# Substitutions in a minibinder against a Bradyrhizobium transposase

The starting design was a 63-residue, four-helix minibinder set against a Bradyrhizobium transposase, possibly just one domain of it.

Target: MASPKLLAGLAAELDDLEDRIDAGDTKSVTSLMRHRASKEYFGALRDRSFKDLRRVEDGPYSVGRYGAAHRLAAKARDHLATIEELHDLGVCSARERCEATAAEERAGMILQALIDKRAWLQDSKGHRGRQRLVSDGCVHTGRYKNDDGVRIPIVRVVR

Starting design: MSREEILEKISKKNGGVSSELGLFFFLLGRLVIKYPELRKEIKKDFPDALIEIFSVYRRFRRR

This is the structural model for those sequences.
């Protein structure tokens, strides 16, 4: 919880940092970053791999995997948007942009597969399953798609 | 919007946990935009932190 004293102290430090940067001293900013942030915090930020996509992709449908897929897809979208802007600022490579794009696409495909599995499972239960889809925030469009001989209901996730 | 007003908004909405680092990252994001040499230095020394700093900045910046 941030106190008024802590906030005032941070404001003063950031004013001082801006003055130093205006004077050309960017190294004191990165030194302060190193000093202020614990190794654990920056260590966790350094691990931006999407290795969790494999764990979600290869499992059966479950409420937990469905939720994890939504969170990973949202994370991948935010990461891609961030990388695109940093690329525009000249500090992210074309390779990093391609990797972020691929991760976002893969996370979206995994989420869609779980949406499809859930929709198929609930539709196969008839009226009761359709009620469960609605209570879980999914709206059955009344249309179907064919996926390798399997009729999968098309649903819309609503918020 | 002054620096103090931004800090107050973040503190109010953040709800307490790790707010000090979140506020620091938001304000560093403003500096990353303004100073090319700073963003290059951060990319060199803290590449993953640069991404998170700017992600935090993106979420709270003015339109």
């Amino acid at each position: 919880m941030a106190s008024p004293k802590l906030l005032a102290g941070l404001a003063a430090e950031l004013d001082d940092l801006e003055d130093r940067i205006d004077a050309g001293d960017t190294k004191s900013v990165t030194s302060l970053m190193r000093h202020r942030a614990s190794k654990e915090y920056f260590g966790a930020l350094r691990d931006r791999s999407f290795k969790d996509l494999r764990r979600v992709e290869d499992g059966p449908y479950s409420v937990g995997r469905y939720g994890a897929a939504h969170r990973l897809a949202a994370k991948a979208r935010d990461h891609l948007a961030t990388i695109e802007e940093l690329h525009d600022l000249g500090v992210c490579s074309a390779r990093e942009r391609c990797e972020a794009t691929a991760a976002e696409e893969r996370a979206g495909m995994i989420l869609q597969a779980l949406i499809d599995k859930r929709a198929w499972l609930q539709d196969s239960k008839g009226h009761r399953g359709r009620q469960r889809l609605v209570s879980d925030g999914c709206v059955h469009t009344g249309r179907y798609k064919n996926d390798d001989g399997v009729r999968i209901p098309i649903v819309r996730v609503v918020r | 919007m002054s620096r103090e007003e931004i800090l107050e908004k973040i503190s109010k909405k953040n709800g307490g946990v790790s707010s000090e680092l979140g506020l620091f990252f938001f304000l560093l994001g403003r500096l990353v935009i303004k100073y090319p040499e700073l963003r290059k230095e951060i990319k060199k020394d803290f590449p993953d932190a640069l991404i998170e700093i700017f992600s935090v900045y993106r979420r709270f910046r003015r339109r």

Binder helices 1 and 2 lay along the target's N-terminal helix, helix 3 reached from target T26 across to V91, and helix 4 covered the target helix carrying D78 to L89. Salt bridges bordered a largely hydrophobic interface. All structures and binding effects here, however plausible, are computed predictions and were not measured.

Substitutions are always in the binder, and target residues are labelled as such.

## Round 1: L50->V/E52->F

In helix 4, L50 rested against target L86 and V91, while E52 touched target L45 and paired with R48. These substitutions were predicted to strongly disfavor binding. No reliable bound arrangement emerged. Valine may have underfilled the hydrophobic site, and phenylalanine cannot form a salt bridge, but the two effects could not be separated. The starting design remained the current lead.

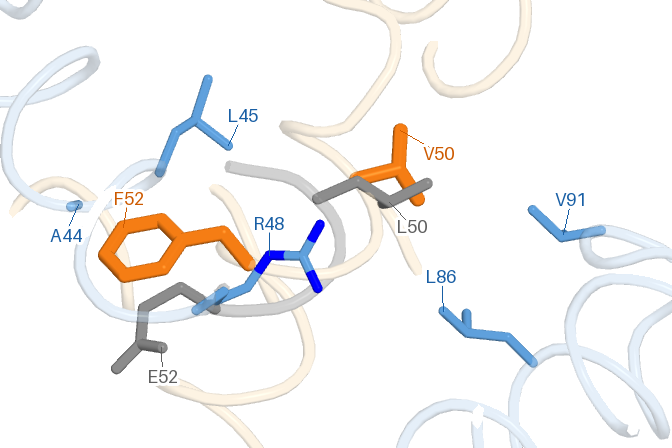
L50->V/E52->F near target L45, R48, L86 and V91, with old side chains gray, new ones orange and target residues blue. In every panel, a dashed line is a polar contact in that particular model; a bond that most other predictions lack is treated as absent in the text.

## Round 2: R3->N/E4->L

In helix 1, R3 touched target L14 and paired with D15 and E18, while E4 had no lasting contact. The variant's predicted grip was tighter than before. N3 met target A11 and hydrogen-bonded to D15, and L4 settled against target L7 and A11. Added hydrophobic cover may have outweighed the lost salt bridges, though neither substitution was tested alone. This became the current lead.

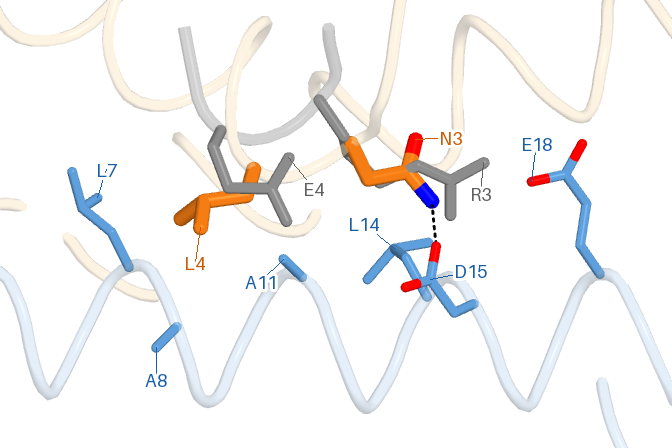
R3->N/E4->L beside target L7, A11, D15 and E18.

## Round 3: K34->R/D45->E

K34 in helix 2 paired with target E18, and D45 in helix 3 grazed target T30. The pair was a predicted loss for binding. Arginine kept the E18 bridge, and E45 reached target T30 and R34. However, binder K43 lost hold of target V91, and F54 of target T82, so the longer side chains may have disturbed contacts elsewhere. The lead was kept.

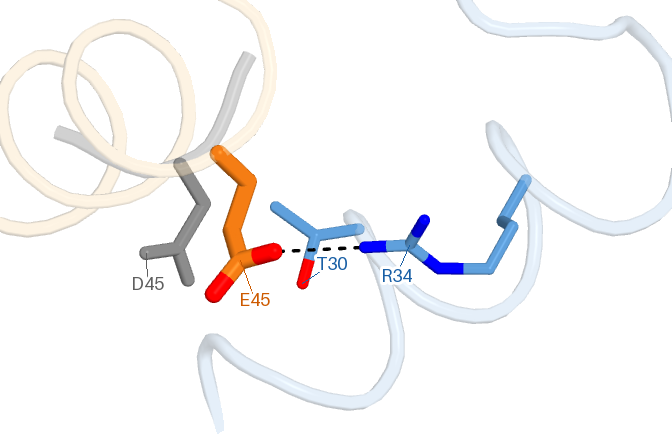
D45->E beside target T30 and R34.

## Round 4: E20->Y/F24->N/R58->Y

In helix 2, E20 touched target L6 and L10 and paired with R36, and F24 lay against target L10, L14 and R36. R58 in helix 4 bridged target D78 and E85. These changes were computed to heavily disfavor binding. The model could not place the binder with confidence. Losing salt bridges while putting a polar residue against leucines was a plausible combined cause. None was retained.

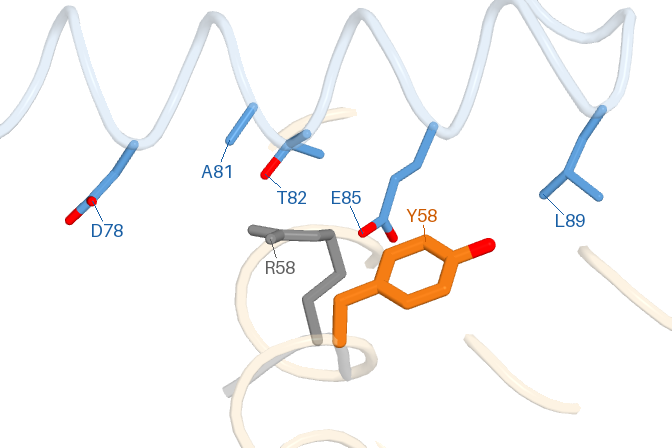
R58->Y near target D78, A81, T82 and E85.

## Round 5: S11->N/R59->K

S11 in helix 1 brushed target A2 and L7, and R59 in helix 4 brushed target D78. The modelled grip was no tighter or looser than before. N11 leaned on target L7, while K59 stayed marginal. Both positions seemed peripheral enough to accept similar side chains. The lead stood.

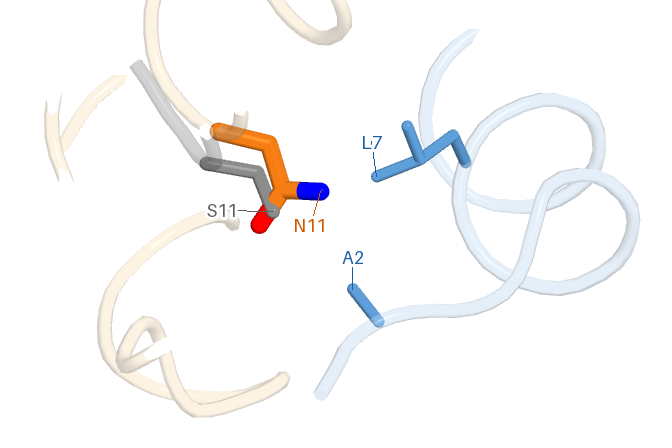
S11->N near target A2 and L7.

## Round 6: S18->I/R39->M/K43->R

Loop residue S18 skimmed target A2. In helix 3, R39 touched target L89 and V91 and hydrogen-bonded to the L89 backbone, while K43 bound the target V91 backbone and E96. The set was a large predicted loss for binding. I18 found no partner, M39 kept only V91, and R43 reproduced the lysine's contacts. Binder L50 and F54 also lost contacts, suggesting a loosening around target L89 and V91. The set was dropped.

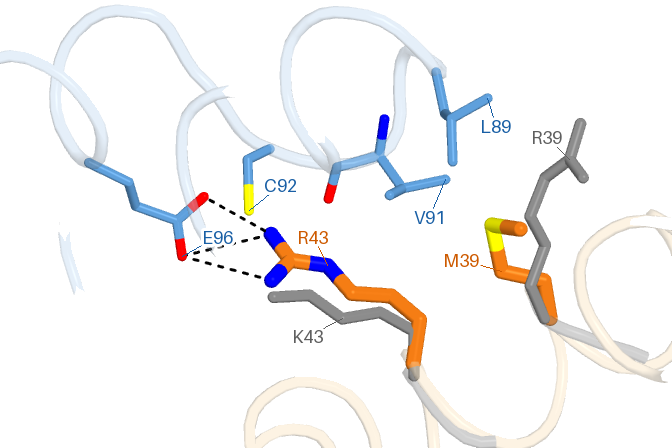
R39->M/K43->R near target L89, V91 and E96.

## Round 7: L21->D/Y35->L/L50->N

L21 in helix 2 had no persistent contact. Loop residue Y35 lay on target I21 and hydrogen-bonded to D22, and L50 sat against target L86 and V91. The substitutions were predicted to sharply disfavor binding. No dependable complex was obtained. Leucine lacks tyrosine's hydroxyl and asparagine suits a hydrophobic site poorly, so either could have contributed, as could the new charge at 21. The lead was unchanged.

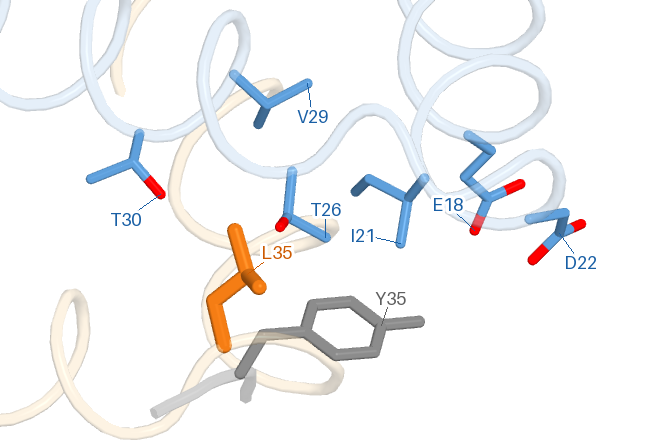
Y35->L near target I21 and D22.

## Round 8: E41->K/R58->L

E41 in helix 3 touched target T30, and R58 paired with target D78 and E85 while lying across A81 and T82. The variant's computed grip was looser than before. K41 still met T30. L58 touched T82 and E85 but could form no salt bridge, and binder S55 lost its hydrogen bond to D78. That acidic patch probably needed a positive partner. Neither change was kept.

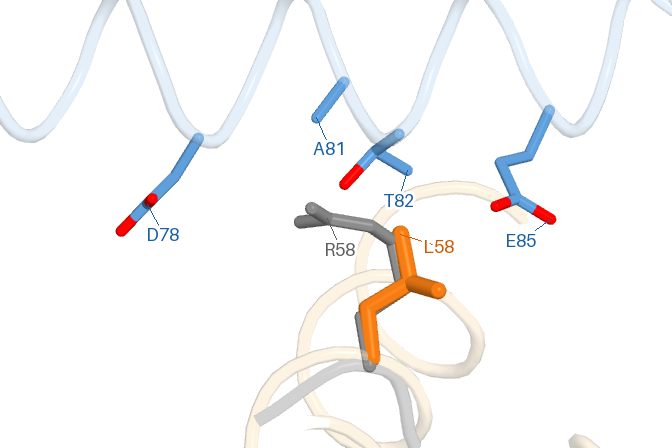
R58->L against target D78, A81, T82 and E85.

## Round 9: F24->L/F25->K/E41->K

F24 contacted target L10, L14 and R36, its neighbor F25 target R36 and A37, and E41 target T30. The combination was predicted to be binding-neutral. L24 retained only R36, K25 grazed target F42, and K41 stayed on T30. Neither aromatic ring appeared essential, and the tolerance of K41 pointed to R58->L as the likelier cause in round 8. The lead stayed.

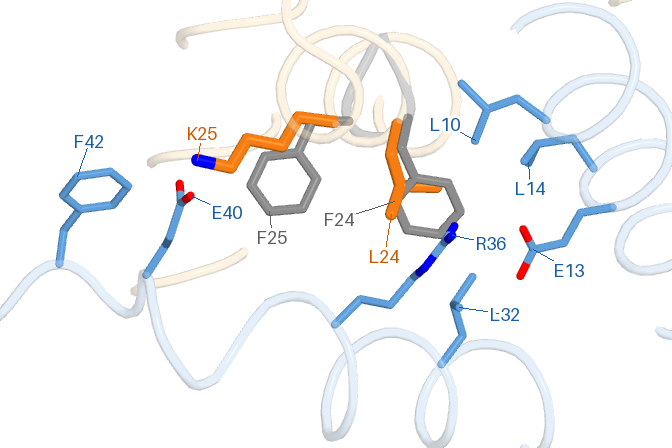
F24->L/F25->K near target L10, L14, R36 and F42.

## Round 10: F25->K/L28->I/F54->W

F25 touched target R36 and A37, L28 in helix 2 met target M33, and F54 in helix 4 covered target T82, E85, L86 and L89. These substitutions disfavored binding in the model. K25 reached target F42, and W54 kept the old contacts and hydrogen-bonded to E85, but I28 only skimmed M33. With K25 tolerated in round 9, the poorer fit of isoleucine or the bulk of tryptophan seemed more likely responsible. The variant was set aside.

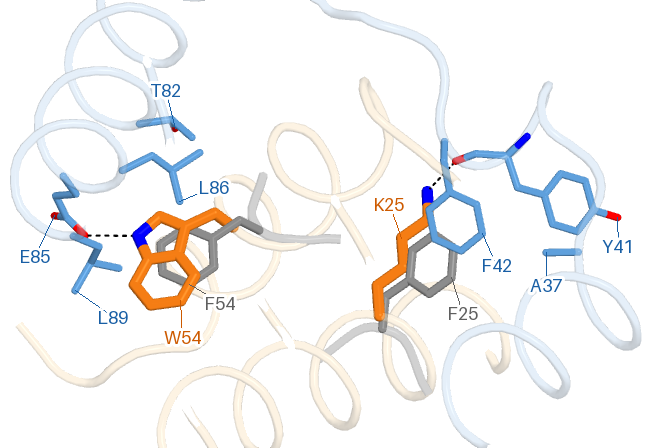
F25->K/F54->W with target F42, T82, E85, L86 and L89.

## Round 11: L27->M/E37->K/D48->E

L27 in helix 2 rested on target L14, E37 in helix 3 brushed target T26, and D48 in helix 4 had no stable partner. The predicted grip was essentially unchanged. M27 kept L14, K37 leaned on T26, and E48 just reached target R46. Methionine apparently served as well as leucine, and the other positions seemed permissive. The lead was retained.

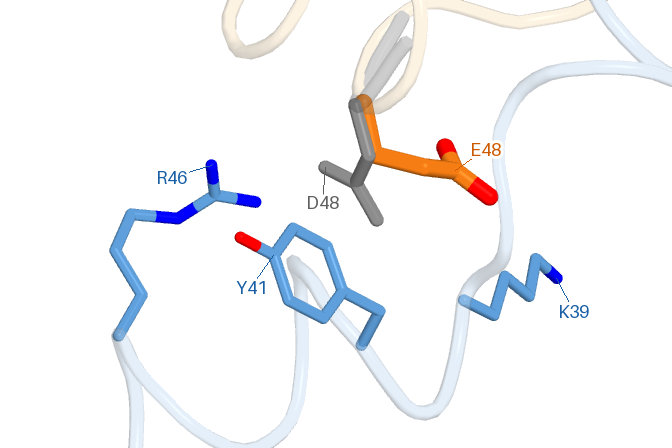
D48->E near target K39, Y41 and R46.

## Round 12: L4->M/K43->R/D45->Q

L4 touched target L7 and A11, K43 held target V91 and E96, and D45 grazed target T30. The set was binding-neutral in the prediction. M4 also reached target A8, R43 preserved the lysine's interactions, and Q45 hydrogen-bonded to T30. The added contacts brought no evident benefit, and R43 now looked an unlikely cause of the round 6 loss. Nothing was carried forward.

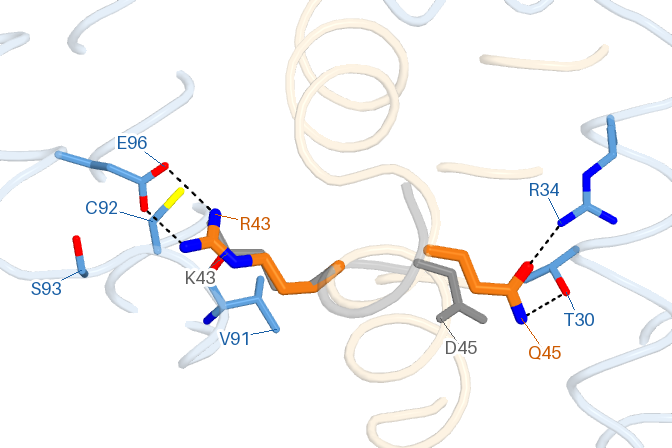
K43->R/D45->Q near target T30, V91 and E96.

## Round 13: F25->Y/F54->Y

F25 lay against target R36 and A37, and F54 against target T82, E85, L86 and L89. The tyrosines had a neutral predicted influence on binding. Y25 moved to target Y41, and Y54 added a hydrogen bond to E85 while keeping its packing. Binder R39 lost target L89, perhaps offsetting that bond. The lead held.

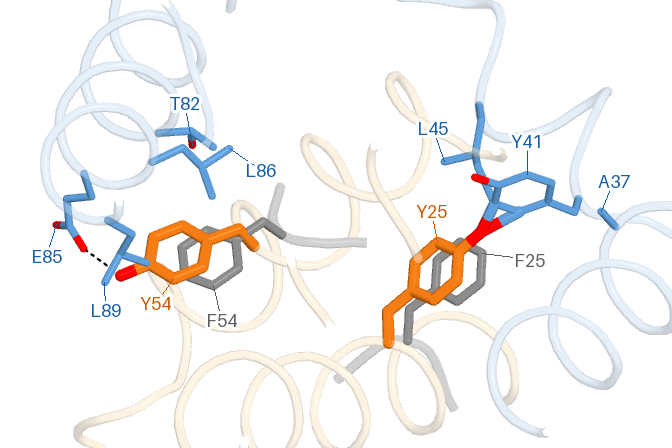
F25->Y/F54->Y with target Y41, E85, L86 and L89.

## Round 14: E20->D/L38->I

E20 touched target L6 and L10 and paired with R36, while L38 in helix 3 met target I21 and V29. The computed grip was about as tight as before. D20 kept only L6, whereas I38 extended to target T26, T30 and M33. Either the effects cancelled or neither mattered much. The lead was not replaced.

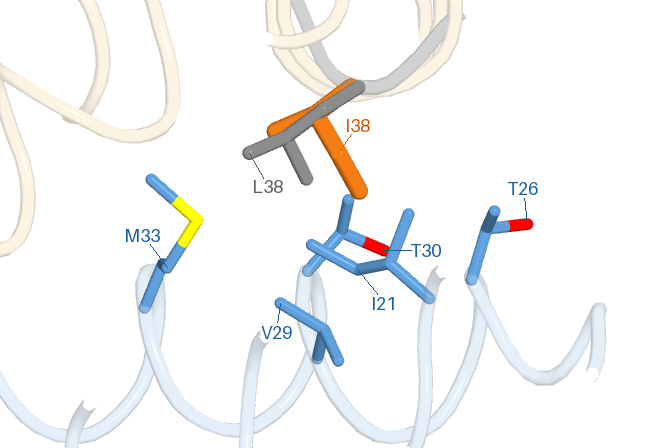
L38->I among target I21, T26, V29, T30 and M33.

## Round 15: F25->K/L27->M/K34->R

Along helix 2, F25 touched target R36 and A37, L27 touched target L14, and K34 paired with target E18. The combination was a predicted gain for binding. M27 and R34 kept those partners, while K25 lay against target F42. Binder L21 and F24 also gained F42, and D48 paired with target R48, although some contacts with the target's N-terminal helix faded.

Each substitution had already appeared in a neutral or unfavorable set, so none earned the credit alone. Closer packing around target F42 was a possible explanation. This became the current lead.

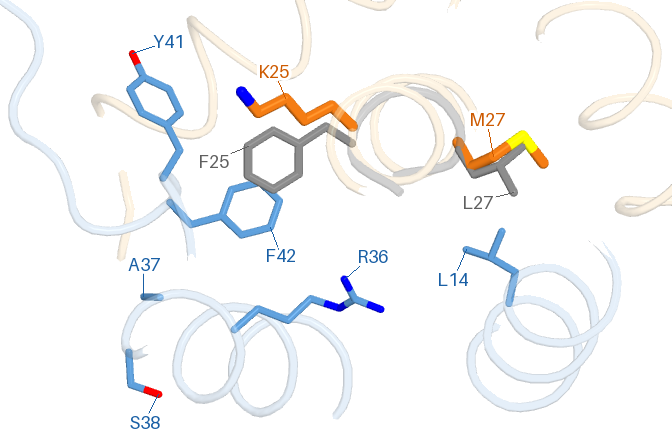
F25->K/L27->M near target L14, R36, A37 and F42.

## Round 16: E8->L/L31->F

E8 in helix 1 brushed target L7, and L31 in helix 2 touched target E18. The substitutions were predicted to have a neutral influence on binding. L8 settled on L7 and F31 added target L14, but binder E20 lost its bridge to target R36, and L21 left target F42. The extra hydrophobic surface seemed merely to trade contacts. The round 15 design stayed the lead.

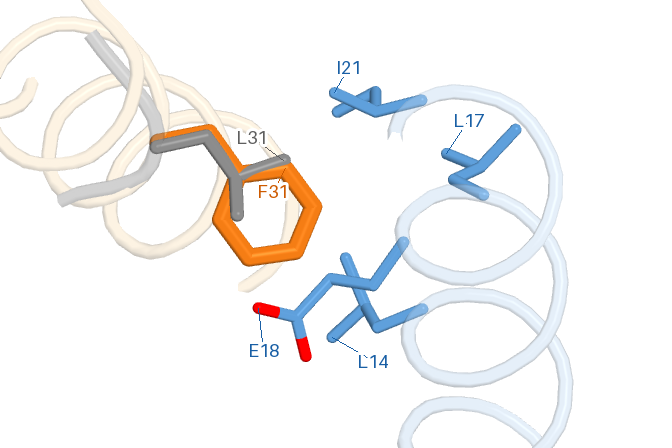
L31->F near target L14, L17, E18 and I21.

## Round 17: F46->M/A49->F/I51->K

Loop residue F46 covered target T30, M33 and R34. In helix 4, A49 touched target F42, and I51 met target R46, R48, H79 and I83. The modelled grip was far looser than before. The binder shifted, with M46 losing T30, F49 turning to target M33 and A37, and K51 finding no partner. Crowding at 49 and a positive charge near target arginines were both plausible causes. The variant was discarded.

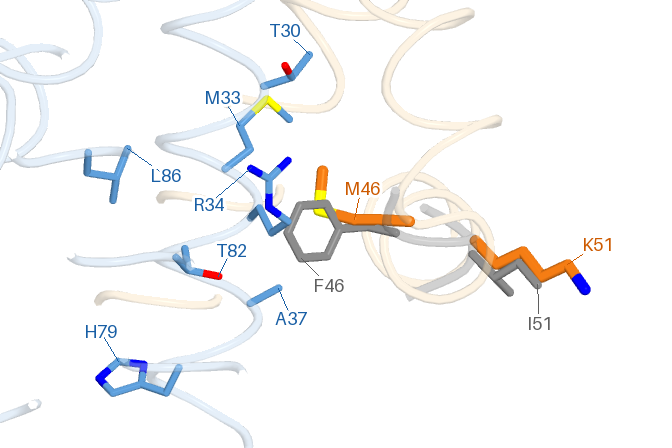
F46->M/I51->K near target T30, M33, R34 and H79.

## Round 18: E20->L/E37->R

E20 touched target L6 and paired with R36, and E37 rested on target T26. The pair was computed to be binding-neutral. L20 kept L6 without the salt bridge, and R37 only skimmed target G24 and T26. As in round 14, the bridge to R36 appeared dispensable. The lead remained.

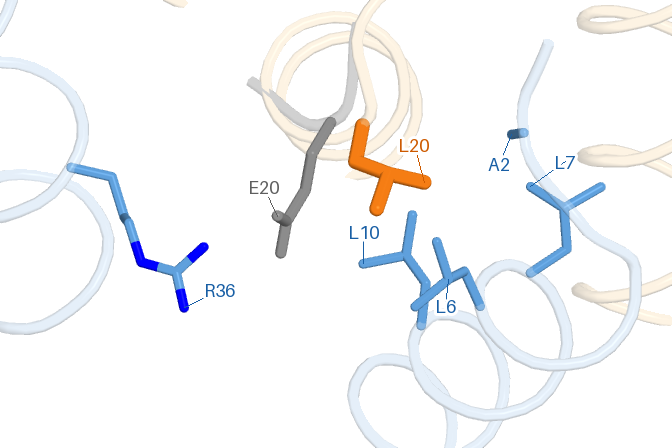
E20->L near target L6, L10 and R36.

## Round 19: L7->K/P47->L/L50->A

L7 in helix 1 lay against target L10 and A11. In helix 4, P47 grazed target R48, and L50 met target L86 and V91. These changes were predicted to strongly disfavor binding. No trustworthy placement was found. Lysine brought charge to a hydrophobic patch, alanine probably left a gap, and losing proline may have altered the start of helix 4. None was adopted.

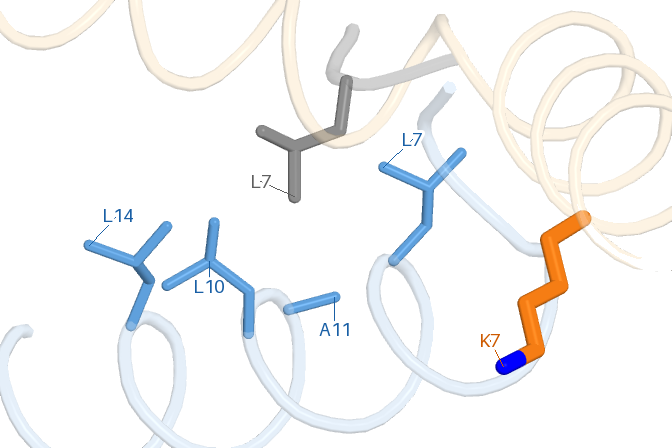
L7->K near target L7, L10, A11 and L14, with the variant laid onto the earlier design's pose.

## The resulting design

The best design was the round 15 lead, carrying R3->N/E4->L/F25->K/L27->M/K34->R. It was predicted to bind far better than the start, with a confidently modelled interface.

Final design: MSNLEILEKISKKNGGVSSELGLFKFMLGRLVIRYPELRKEIKKDFPDALIEIFSVYRRFRRR

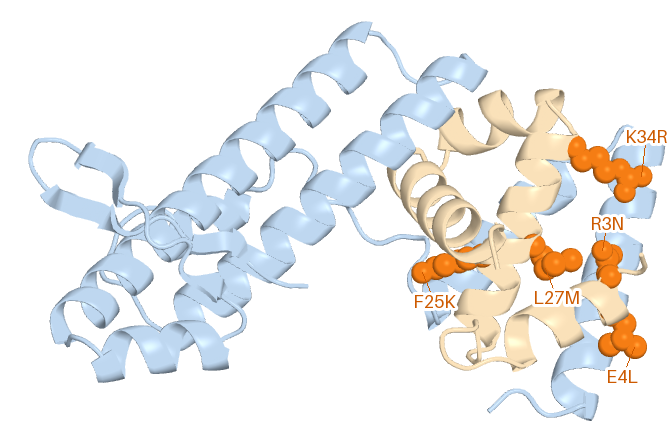
The whole final complex, with the target pale blue, the binder pale orange and side chains that differ from the start as orange spheres.

## What this target wants

The predictions favored hydrophobic side chains against the target's nonpolar patches: binder L4, L7, F24 and M27 along the N-terminal helix, L28 and F46 on target M33, and L50 with an aromatic residue at 54 around target L86 to V91. Every variant replacing L50 lost its reliable placement, though always alongside other changes.

At the borders, the predictions favored R58 between target D78 and E85, lysine or arginine at 43 facing target E96 and at 34 facing target E18, and retention of Y35 and R39. Positions 11, 20, 25, 37 and 59 accepted some variation.

The changes to avoid, judging from combined substitutions, were smaller or polar residues at 50, lysine at 7 or 51, a bulky residue at 49 and loss of the charge at 58. Extra contacts alone often left predicted binding unchanged.